Nanobody design against a Marinilabiliaceae phage integrase N-terminal SAM-like domain-containing protein

Target sequence, possibly a single domain of the protein: MRKKTSLTIVERAMVLVPEFKSRAVKLEHQVVLRGQSASTLNNYIRRIALFVIHFEKLPEQVSEDEINEYLVALARDPKAPSRSSFKHMVYGLRYYYRLLGMNKKAIALPSLKQDTKLPIVLNQQELKMLFAV

Starting nanobody, numbered sequentially along the chain: QVQLVESGGGLVQPGGSLRLSCAASGFTFSDYAMYWVRQAPGKGPEWLSHMKGPGSNPKYTDSVKGRFTISRDNAKNTLYLQMNSLKPDDTAVYYCVAYEVLFPEPEYWGQGTQVTVSS

In silico complex, binder last:
């Protein structure tokens, strides 16, 4: 059995939403212009591509409510990617929206705080969810 | 375990028709998006058509739009590709591909079925 047939995640997104190709090029140009690494570009573009595959729409075409439901599903599913993968999804989307001048959508994304252990458990339910092991 | 088994390929003359089937097992069929992909000799893979779960509208690449029809039967856990007005350029191995909608990695591939269009 030969494995020459699979598409990359970015290629799959471009097939499903052809306009994504122009967005991917724009992302690449801005990462280069800002002096960011190829690893940073790969993380952002891969996350945006997964988002595009999921919704079959460009991120600017997806409502804030739909995005929030998606992010909650990613955060809560036992199969969910690592915490780093979730952070990269939010970073990638924020970068993407700001690149397009869509500050309202960028601001609507969850604020990412460092995973800091709190000294007091004032709201145990919220703390347990935050530190879910 | 996820299994995808394609069938319905074969030799057909130009202008003819074939119907490909992809029998799926080992997962909740309605949670998975399904694609048809083909690979012709010496070429890279070409994604042809896709359905995202039950009720979504199908999508097609330009080269097959109007000639190929994708459908799924959720009661039989089977994906179909009806191929009409076949051309020699349609000669390829045709693969059924599936992935979970929320977590689109990994994707699962069948072994493929050969379609040959020649006079």
């Amino acid at each position: 059995m030969r494995k020459k047939t699979s598409l990359t995640i970015v290629e799959r997104a471009m097939v499903l939403v052809p306009e994504f190709k122009s967005r991917a090029v724009k992302l690449e140009h801005q990462v280069v212009l800002r002096g960011q690494s190829a690893s940073t570009l790969n993380n952002y573009i891969r996350r945006i591509a997964l988002f595009v595959i999921h919704f079959e729409k460009l991120p600017e075409q997806v409502s804030e409510d739909e995005i929030n439901e998606y992010l909650v599903a990613l955060a809560r599913d036992p199969k969910a990617p690592s915490r780093s993968s979730f952070k990269h999804m939010v970073y990638g989307l924020r970068y993407y929206y700001r690149l397009l001048g869509m500050n309202k959508k960028a601001i609507a994304l969850p604020s990412l705080k460092q995973d800091t252990k709190l000294p007091i458990v004032l709201n145990q339910q919220e703390l347990k969810m935050l530190f879910a092991v | 375990q996820v299994q995808l088994v394609e069938s319905g390929g074969g030799l057909v003359q130009p202008g003819g028709s074939l119907r490909l089937s992809c029998a799926a097992s080992g997962f909740t069929f309605s949670d998975y998006a399904m694609y048809w992909v083909r690979q012709a000799p010496g070429k890279g893979p070409e994604w042809l058509s896709h359905m995202k779960g039950p009720g979504s509208n199908p999508k097609y690449t330009d080269s097959v739009k109007g000639r190929f029809t994708i459908s799924r039967d959720n009661a039989k856990n089977t994906l179909y590709l009806q191929m009409n007005s076949l051309k020699p350029d349609d000669t390829a191995v045709y693969y059924c591909v599936a992935y979970e909608v929320l977590f689109p990695e990994p994707e699962y591939w069948g072994q493929g079925t050969q379609v040959t269009v020649s006079s």

All structures and effects on binding described here are computed predictions, not laboratory measurements.

Due to p.Lys52Arg/p.Val101Lys/p.Phe103Tyr in candidate 1, the predicted interaction is essentially undisturbed. In CDR2, Arg52 keeps the hydrogen bond to the target's His54 backbone and adds a salt bridge to its Glu56. In CDR3, Lys101 loses valine's backbone hydrogen bond to His54, and Tyr103 holds the target's Leu74 and Asp77 but releases Lys79, Ala80 and Pro81. Gains and losses may cancel, and the starting design stays.

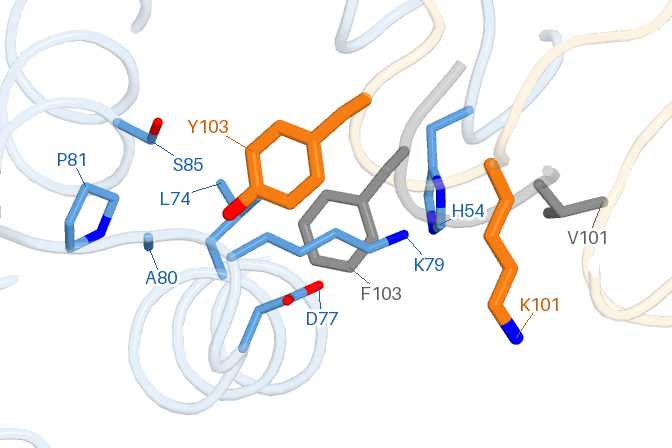
Close-up of p.Val101Lys/p.Phe103Tyr with the target's His54, Leu74, Asp77 and Lys79, showing old side chains in gray, new ones in orange and target residues in blue. Only one of the repeated predictions is pictured each time, with dashes for its possible hydrogen bonds; the text goes by what most predictions agree on, which may be fewer bonds.

Carrying p.Glu100Asp/p.Val101Thr, candidate 2 forms a modelled complex that appears more stable than the starting one. The shorter Asp100 retains the salt bridge to the target's Lys79, and Thr101, a polar counterpart of valine, retains the backbone hydrogen bond to its His54. These unchanged contacts do not explain the gain. Both mutations are carried forward.

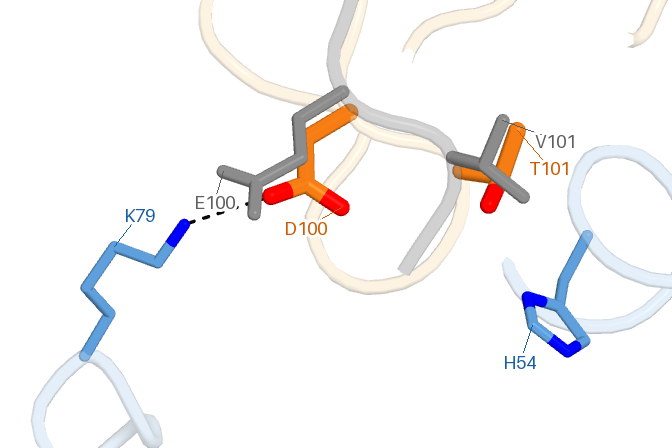
Close-up of p.Glu100Asp/p.Val101Thr with the target's His54 and Lys79.

The predicted effect of p.Thr101His/p.Phe103Tyr on binding in candidate 3, judged against the best design so far, is a reduction. His101 preserves the backbone bond to the target's His54. Tyr103 gains a hydrogen bond to the target's Leu74 backbone but again loses Lys79 and Pro81. Reduced packing on that loop may contribute, though histidine could share the cost. The pair is dropped.

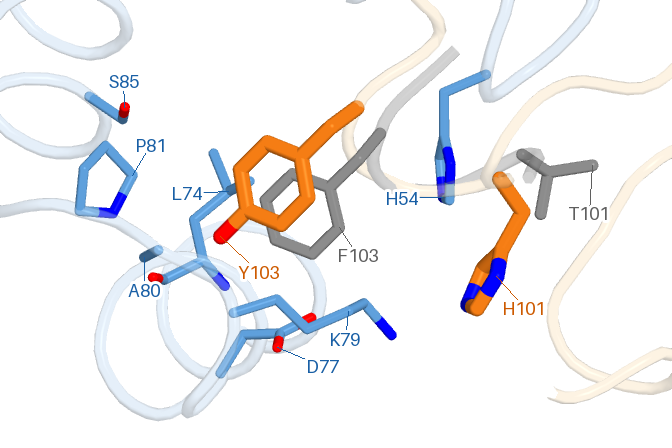
Close-up of p.Thr101His/p.Phe103Tyr with the target's His54, Leu74, Lys79 and Pro81.

For candidate 4, the computed outcome of p.His50Gln/p.Phe103Glu for target engagement is a large loss. No reliable binding arrangement emerges. Previously, His50 in CDR2 rested on the target's Leu16 and hydrogen-bonded to its Glu56. Replacing Phe103 with glutamate removes a broad hydrophobic face and could bring negative charge near the target's Asp77. Neither mutation is kept.

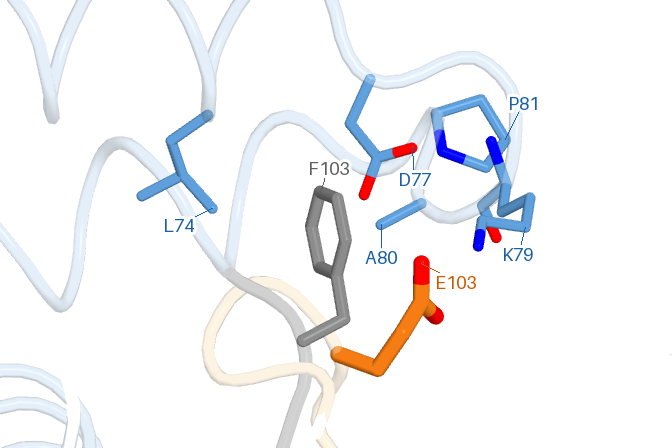
Close-up of p.Phe103Glu with the target's Leu74, Asp77, Lys79, Ala80 and Pro81.

Due to p.Leu102Gln/p.Phe103Tyr/p.Glu107Lys in candidate 5, the predicted interaction is severely undermined. The nanobody cannot be placed with confidence. Leu102 had nestled against the target's Tyr70, Ala73, Leu74 and Asp77, a largely nonpolar patch that probably suits glutamine poorly. Lys107 puts a positive charge where glutamate had paired with the target's Arg12. Either could add to any cost of Tyr103, and the set is discarded.

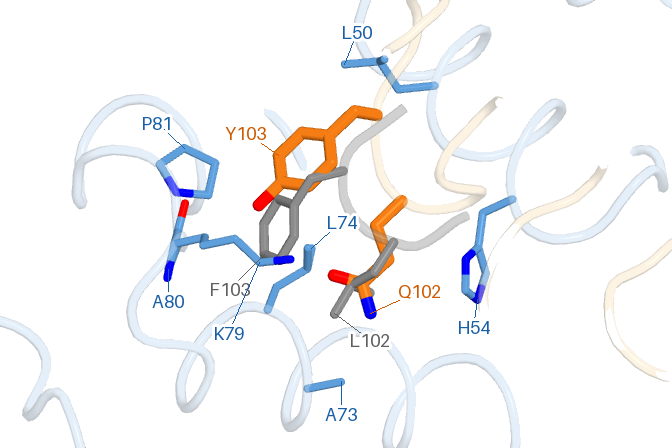
Close-up of p.Leu102Gln/p.Phe103Tyr, laid onto the earlier design's pose, with the target's Ala73, Leu74, Lys79 and Pro81.

Carrying p.Leu102Val/p.Glu105Asp, candidate 6 forms a modelled complex that appears far less stable than that of the best design so far. Its pose is uncertain. Both mutations preserve chemistry but shorten the side chain. Valine may fall short of the patch leucine filled, and aspartate may miss the target's Ile9 and Arg46, which gave Glu105 packing and a salt bridge. Both are dropped.

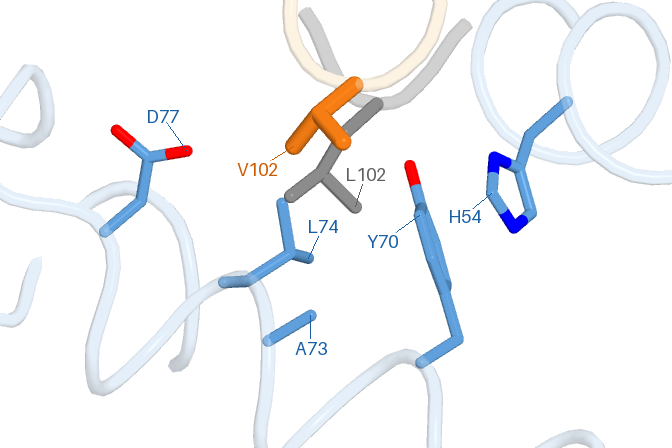
Close-up of p.Leu102Val with the target's Tyr70, Ala73, Leu74 and Asp77.

The predicted effect of p.Leu102Arg/p.Phe103Leu/p.Pro104Gln on binding in candidate 7 is a steep reduction. There is no dependable pose to inspect. Arginine brings charge to the nonpolar patch, and leucine offers less surface than phenylalanine. Pro104 had packed against the target's Leu50 and Ile53, with a backbone hydrogen bond to its Arg12, so glutamine may both disturb that fit and loosen CDR3. None is retained.

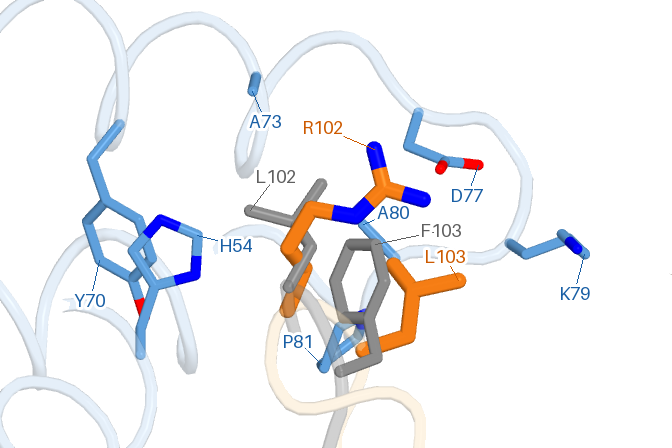
Close-up of p.Leu102Arg/p.Phe103Leu with the target's Tyr70, Ala73, Asp77 and Pro81.

For candidate 8, the computed outcome of p.Met34Ala/p.Pro106Ile for target engagement is an improvement. Neither position, in CDR1 and CDR3 respectively, steadily touches the target before or after. Elsewhere, the nanobody's Glu105 shifts its packing from the target's Ile9 to Leu50, while His50 and Lys52 lose their hydrogen bonds to the target. The contacts leave the gain unexplained, although an indirect change in loop shape is plausible. This becomes the best design so far.

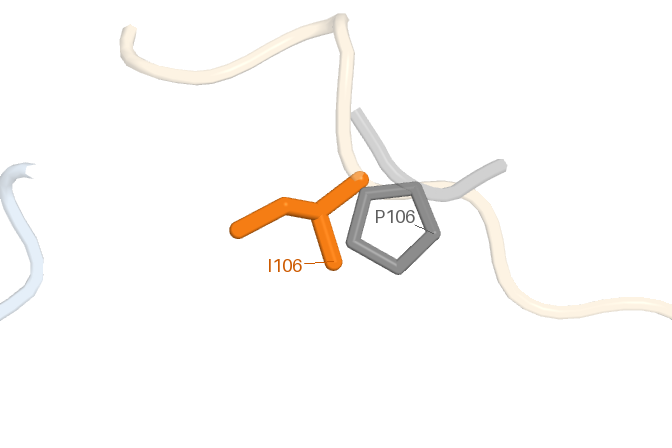
Close-up of p.Pro106Ile, with no target residue near enough to be drawn.

Due to p.Leu102Gly/p.Glu105Gln in candidate 9, the predicted interaction is greatly weakened. No convincing pose is found. Glycine removes the side chain that covered the target's Tyr70, Ala73 and Leu74, and adds flexibility. Glutamine neutralizes Glu105, which by now packs on the target's Leu50 without a steady salt bridge. The missing leucine seems the likelier cause, but is not isolated. Both mutations are set aside.

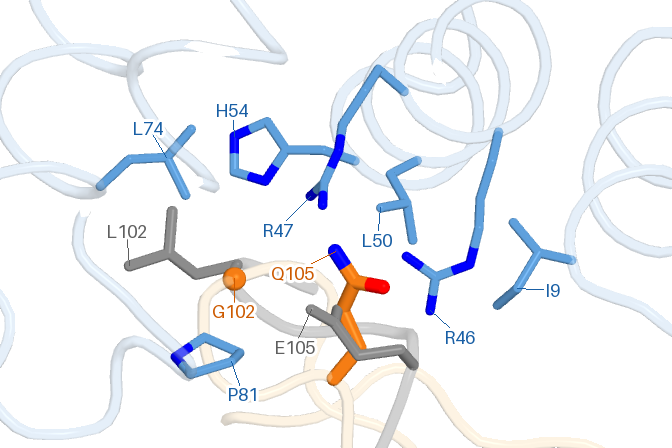
Close-up of p.Leu102Gly/p.Glu105Gln, laid onto the earlier design's pose, with the target's Arg46, Leu50 and Leu74.

Carrying p.Tyr32Trp/p.Tyr35Thr, candidate 10 forms a modelled complex that appears much less stable than that of the best design so far. These CDR1 tyrosines only grazed the target's Lys79 and Arg12, and their replacements make no lasting contact. Some packing is gained elsewhere, but the nanobody's Trp47, Tyr99 and Glu107 lose packing on the target's Val15, Ile53 and Arg12, respectively. One or both tyrosines may support neighboring interface residues, and both stay.

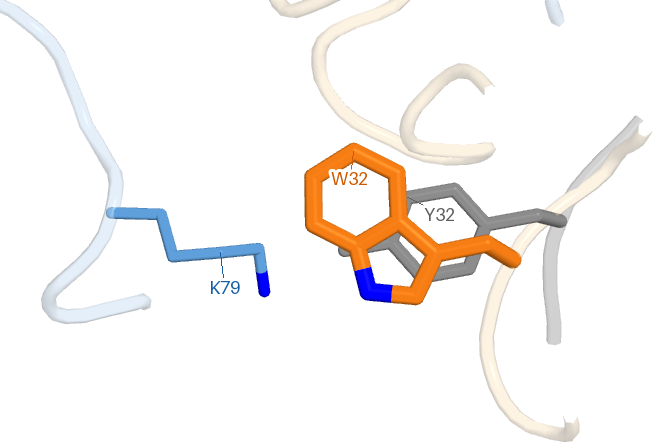
Close-up of p.Tyr32Trp with the target's Lys79.

The predicted effect of p.Lys52Arg/p.Gly53Asp/p.Gly55Asp on binding in candidate 11 is an improvement. Lys52 had merely packed against the target's Glu56. Arg52 forms a salt bridge with it and hydrogen-bonds to the backbone of the target's Ile53 and His54, as its branched, donor-rich tip allows. The new aspartates make no steady target contact but may restrain CDR2. Arginine also appeared in candidate 1 without a net gain, so it cannot take sole credit. All three are carried forward.

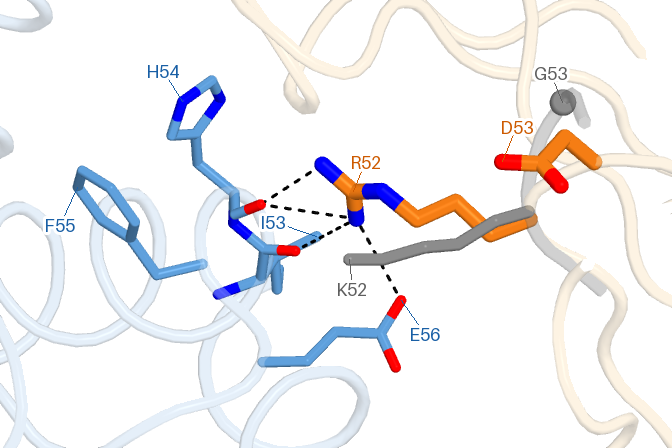
Close-up of p.Lys52Arg/p.Gly53Asp with the target's Ile53, His54 and Glu56.

For candidate 12, the computed outcome of p.Lys59Arg/p.Phe103Trp/p.Glu105Arg for target engagement is a loss. In CDR2, Arg59 reproduces lysine's bonds to the target's Leu16 backbone and Glu56. Trp103 extends its packing to the target's Pro81 and Ser85 and hydrogen-bonds to Asp77. Arg105, however, moves from the target's Leu50 to Ile9 and sits near its positively charged Arg46. Repulsion may outweigh the larger ring's added contacts. The set is dropped.

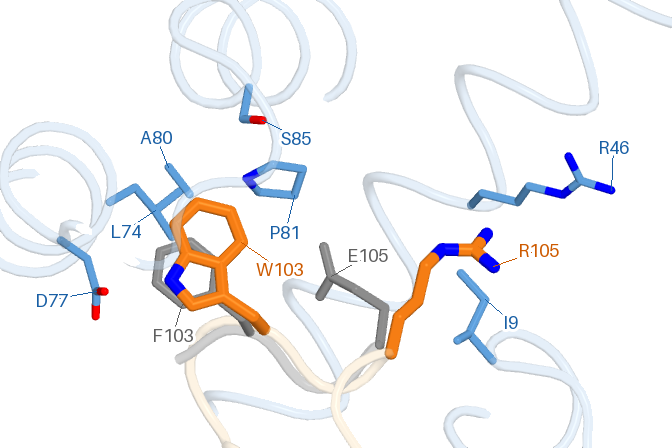
Close-up of p.Phe103Trp/p.Glu105Arg with the target's Ile9, Arg46, Asp77, Pro81 and Ser85.

Due to p.Arg52Gly/p.Tyr99Phe/p.Leu102Phe in candidate 13, the predicted interaction is heavily undermined. Gly52 gives up arginine's hydrogen bonds and salt bridge. In CDR3, Phe99 keeps the target's Ile53 and adds Arg12, while Phe102 picks up its His54 but leaves Leu74 and Asp77. Lost CDR2 anchoring and a poorer fit at position 102 could both matter. None is carried forward.

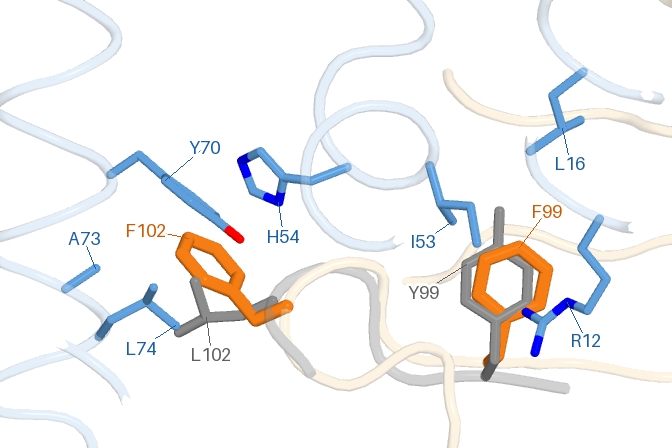
Close-up of p.Tyr99Phe/p.Leu102Phe with the target's Arg12, Ile53, His54, Tyr70 and Leu74.

Carrying p.Tyr99Glu/p.Thr101Asn, candidate 14 forms a modelled complex that appears less stable than that of the best design so far. Glu99 trades aromatic packing on the target's Ile53 for a salt bridge to its Arg12, and Asn101 keeps the backbone bond to its His54. The nanobody's His50 regains the target's Glu56, but framework residues Pro45 and Trp47 lose the target's Leu7 and Val15, and Arg52 loses His54. The new polar contacts apparently do not repay these losses, and the pair is discarded.

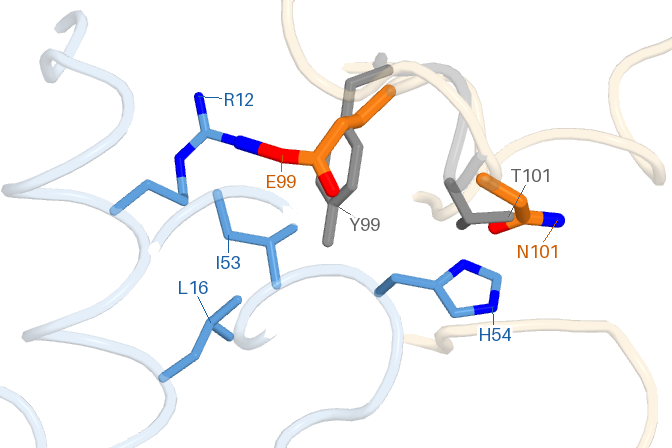
Close-up of p.Tyr99Glu/p.Thr101Asn with the target's Arg12, Ile53 and His54.

The predicted effect of p.Arg52Lys/p.Asp100Glu/p.Ile106Asp on binding in candidate 15 is a reduction. Lys52 still bonds to the target's His54 backbone but loses the Ile53 hydrogen bond and Glu56 salt bridge. Glu100 keeps its salt bridge to the target's Lys79 without aspartate's packing, and position 106 remains out of steady contact. The weaker network at position 52 plausibly contributes. These mutations are not kept.

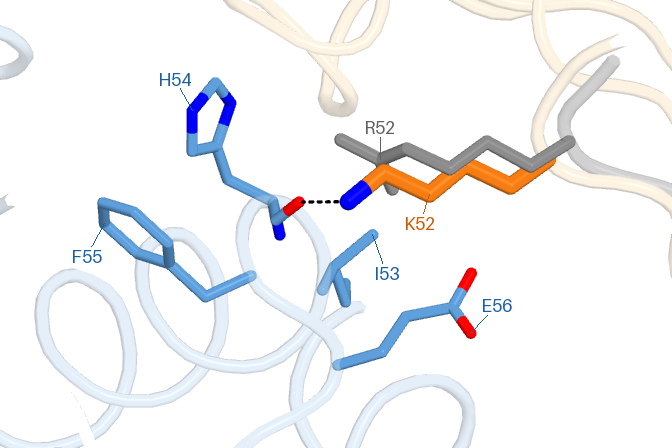
Close-up of p.Arg52Lys with the target's Ile53, His54 and Glu56.

Candidate 11 is the best design overall, with a confidently modelled interface and predicted binding far better than at the start. It carries p.Met34Ala/p.Lys52Arg/p.Gly53Asp/p.Gly55Asp/p.Glu100Asp/p.Val101Thr/p.Pro106Ile.

Final sequence: QVQLVESGGGLVQPGGSLRLSCAASGFTFSDYAAYWVRQAPGKGPEWLSHMRDPDSNPKYTDSVKGRFTISRDNAKNTLYLQMNSLKPDDTAVYYCVAYDTLFPEIEYWGQGTQVTVSS

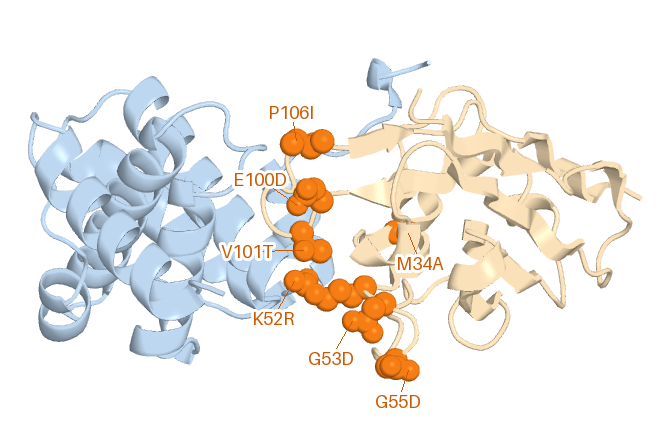
The whole final complex, with the target in pale blue, the nanobody in pale orange and side chains that differ from the start as orange spheres.

The predictions favor a hydrophobic CDR3 core: Leu102 on the target's Tyr70, Ala73 and Leu74, Phe103 reaching its Lys79 and Ala80, and Tyr99 and Pro104 on its Ile53. Around this core they favor complementary charges, with Asp100 and Glu107 facing the target's Lys79 and Arg12, and Arg52 and Lys59 facing its Glu56. Thr101 binds the target's His54 through its backbone, while framework residues Gln39, Pro45, Trp47 and Trp109 cover the target's N-terminal stretch. Ala34, Asp53, Asp55 and Ile106 accompany predicted gains without steady target contact.

Because mutations always came in groups, the cautions are inferences. The predictions disfavor replacing Leu102, since every candidate that did so fared far worse. They also argue against acidic residues at nanobody positions 99 and 103, positive charges at 105 and 107, glycine at 52, and replacing Tyr32 and Tyr35 together.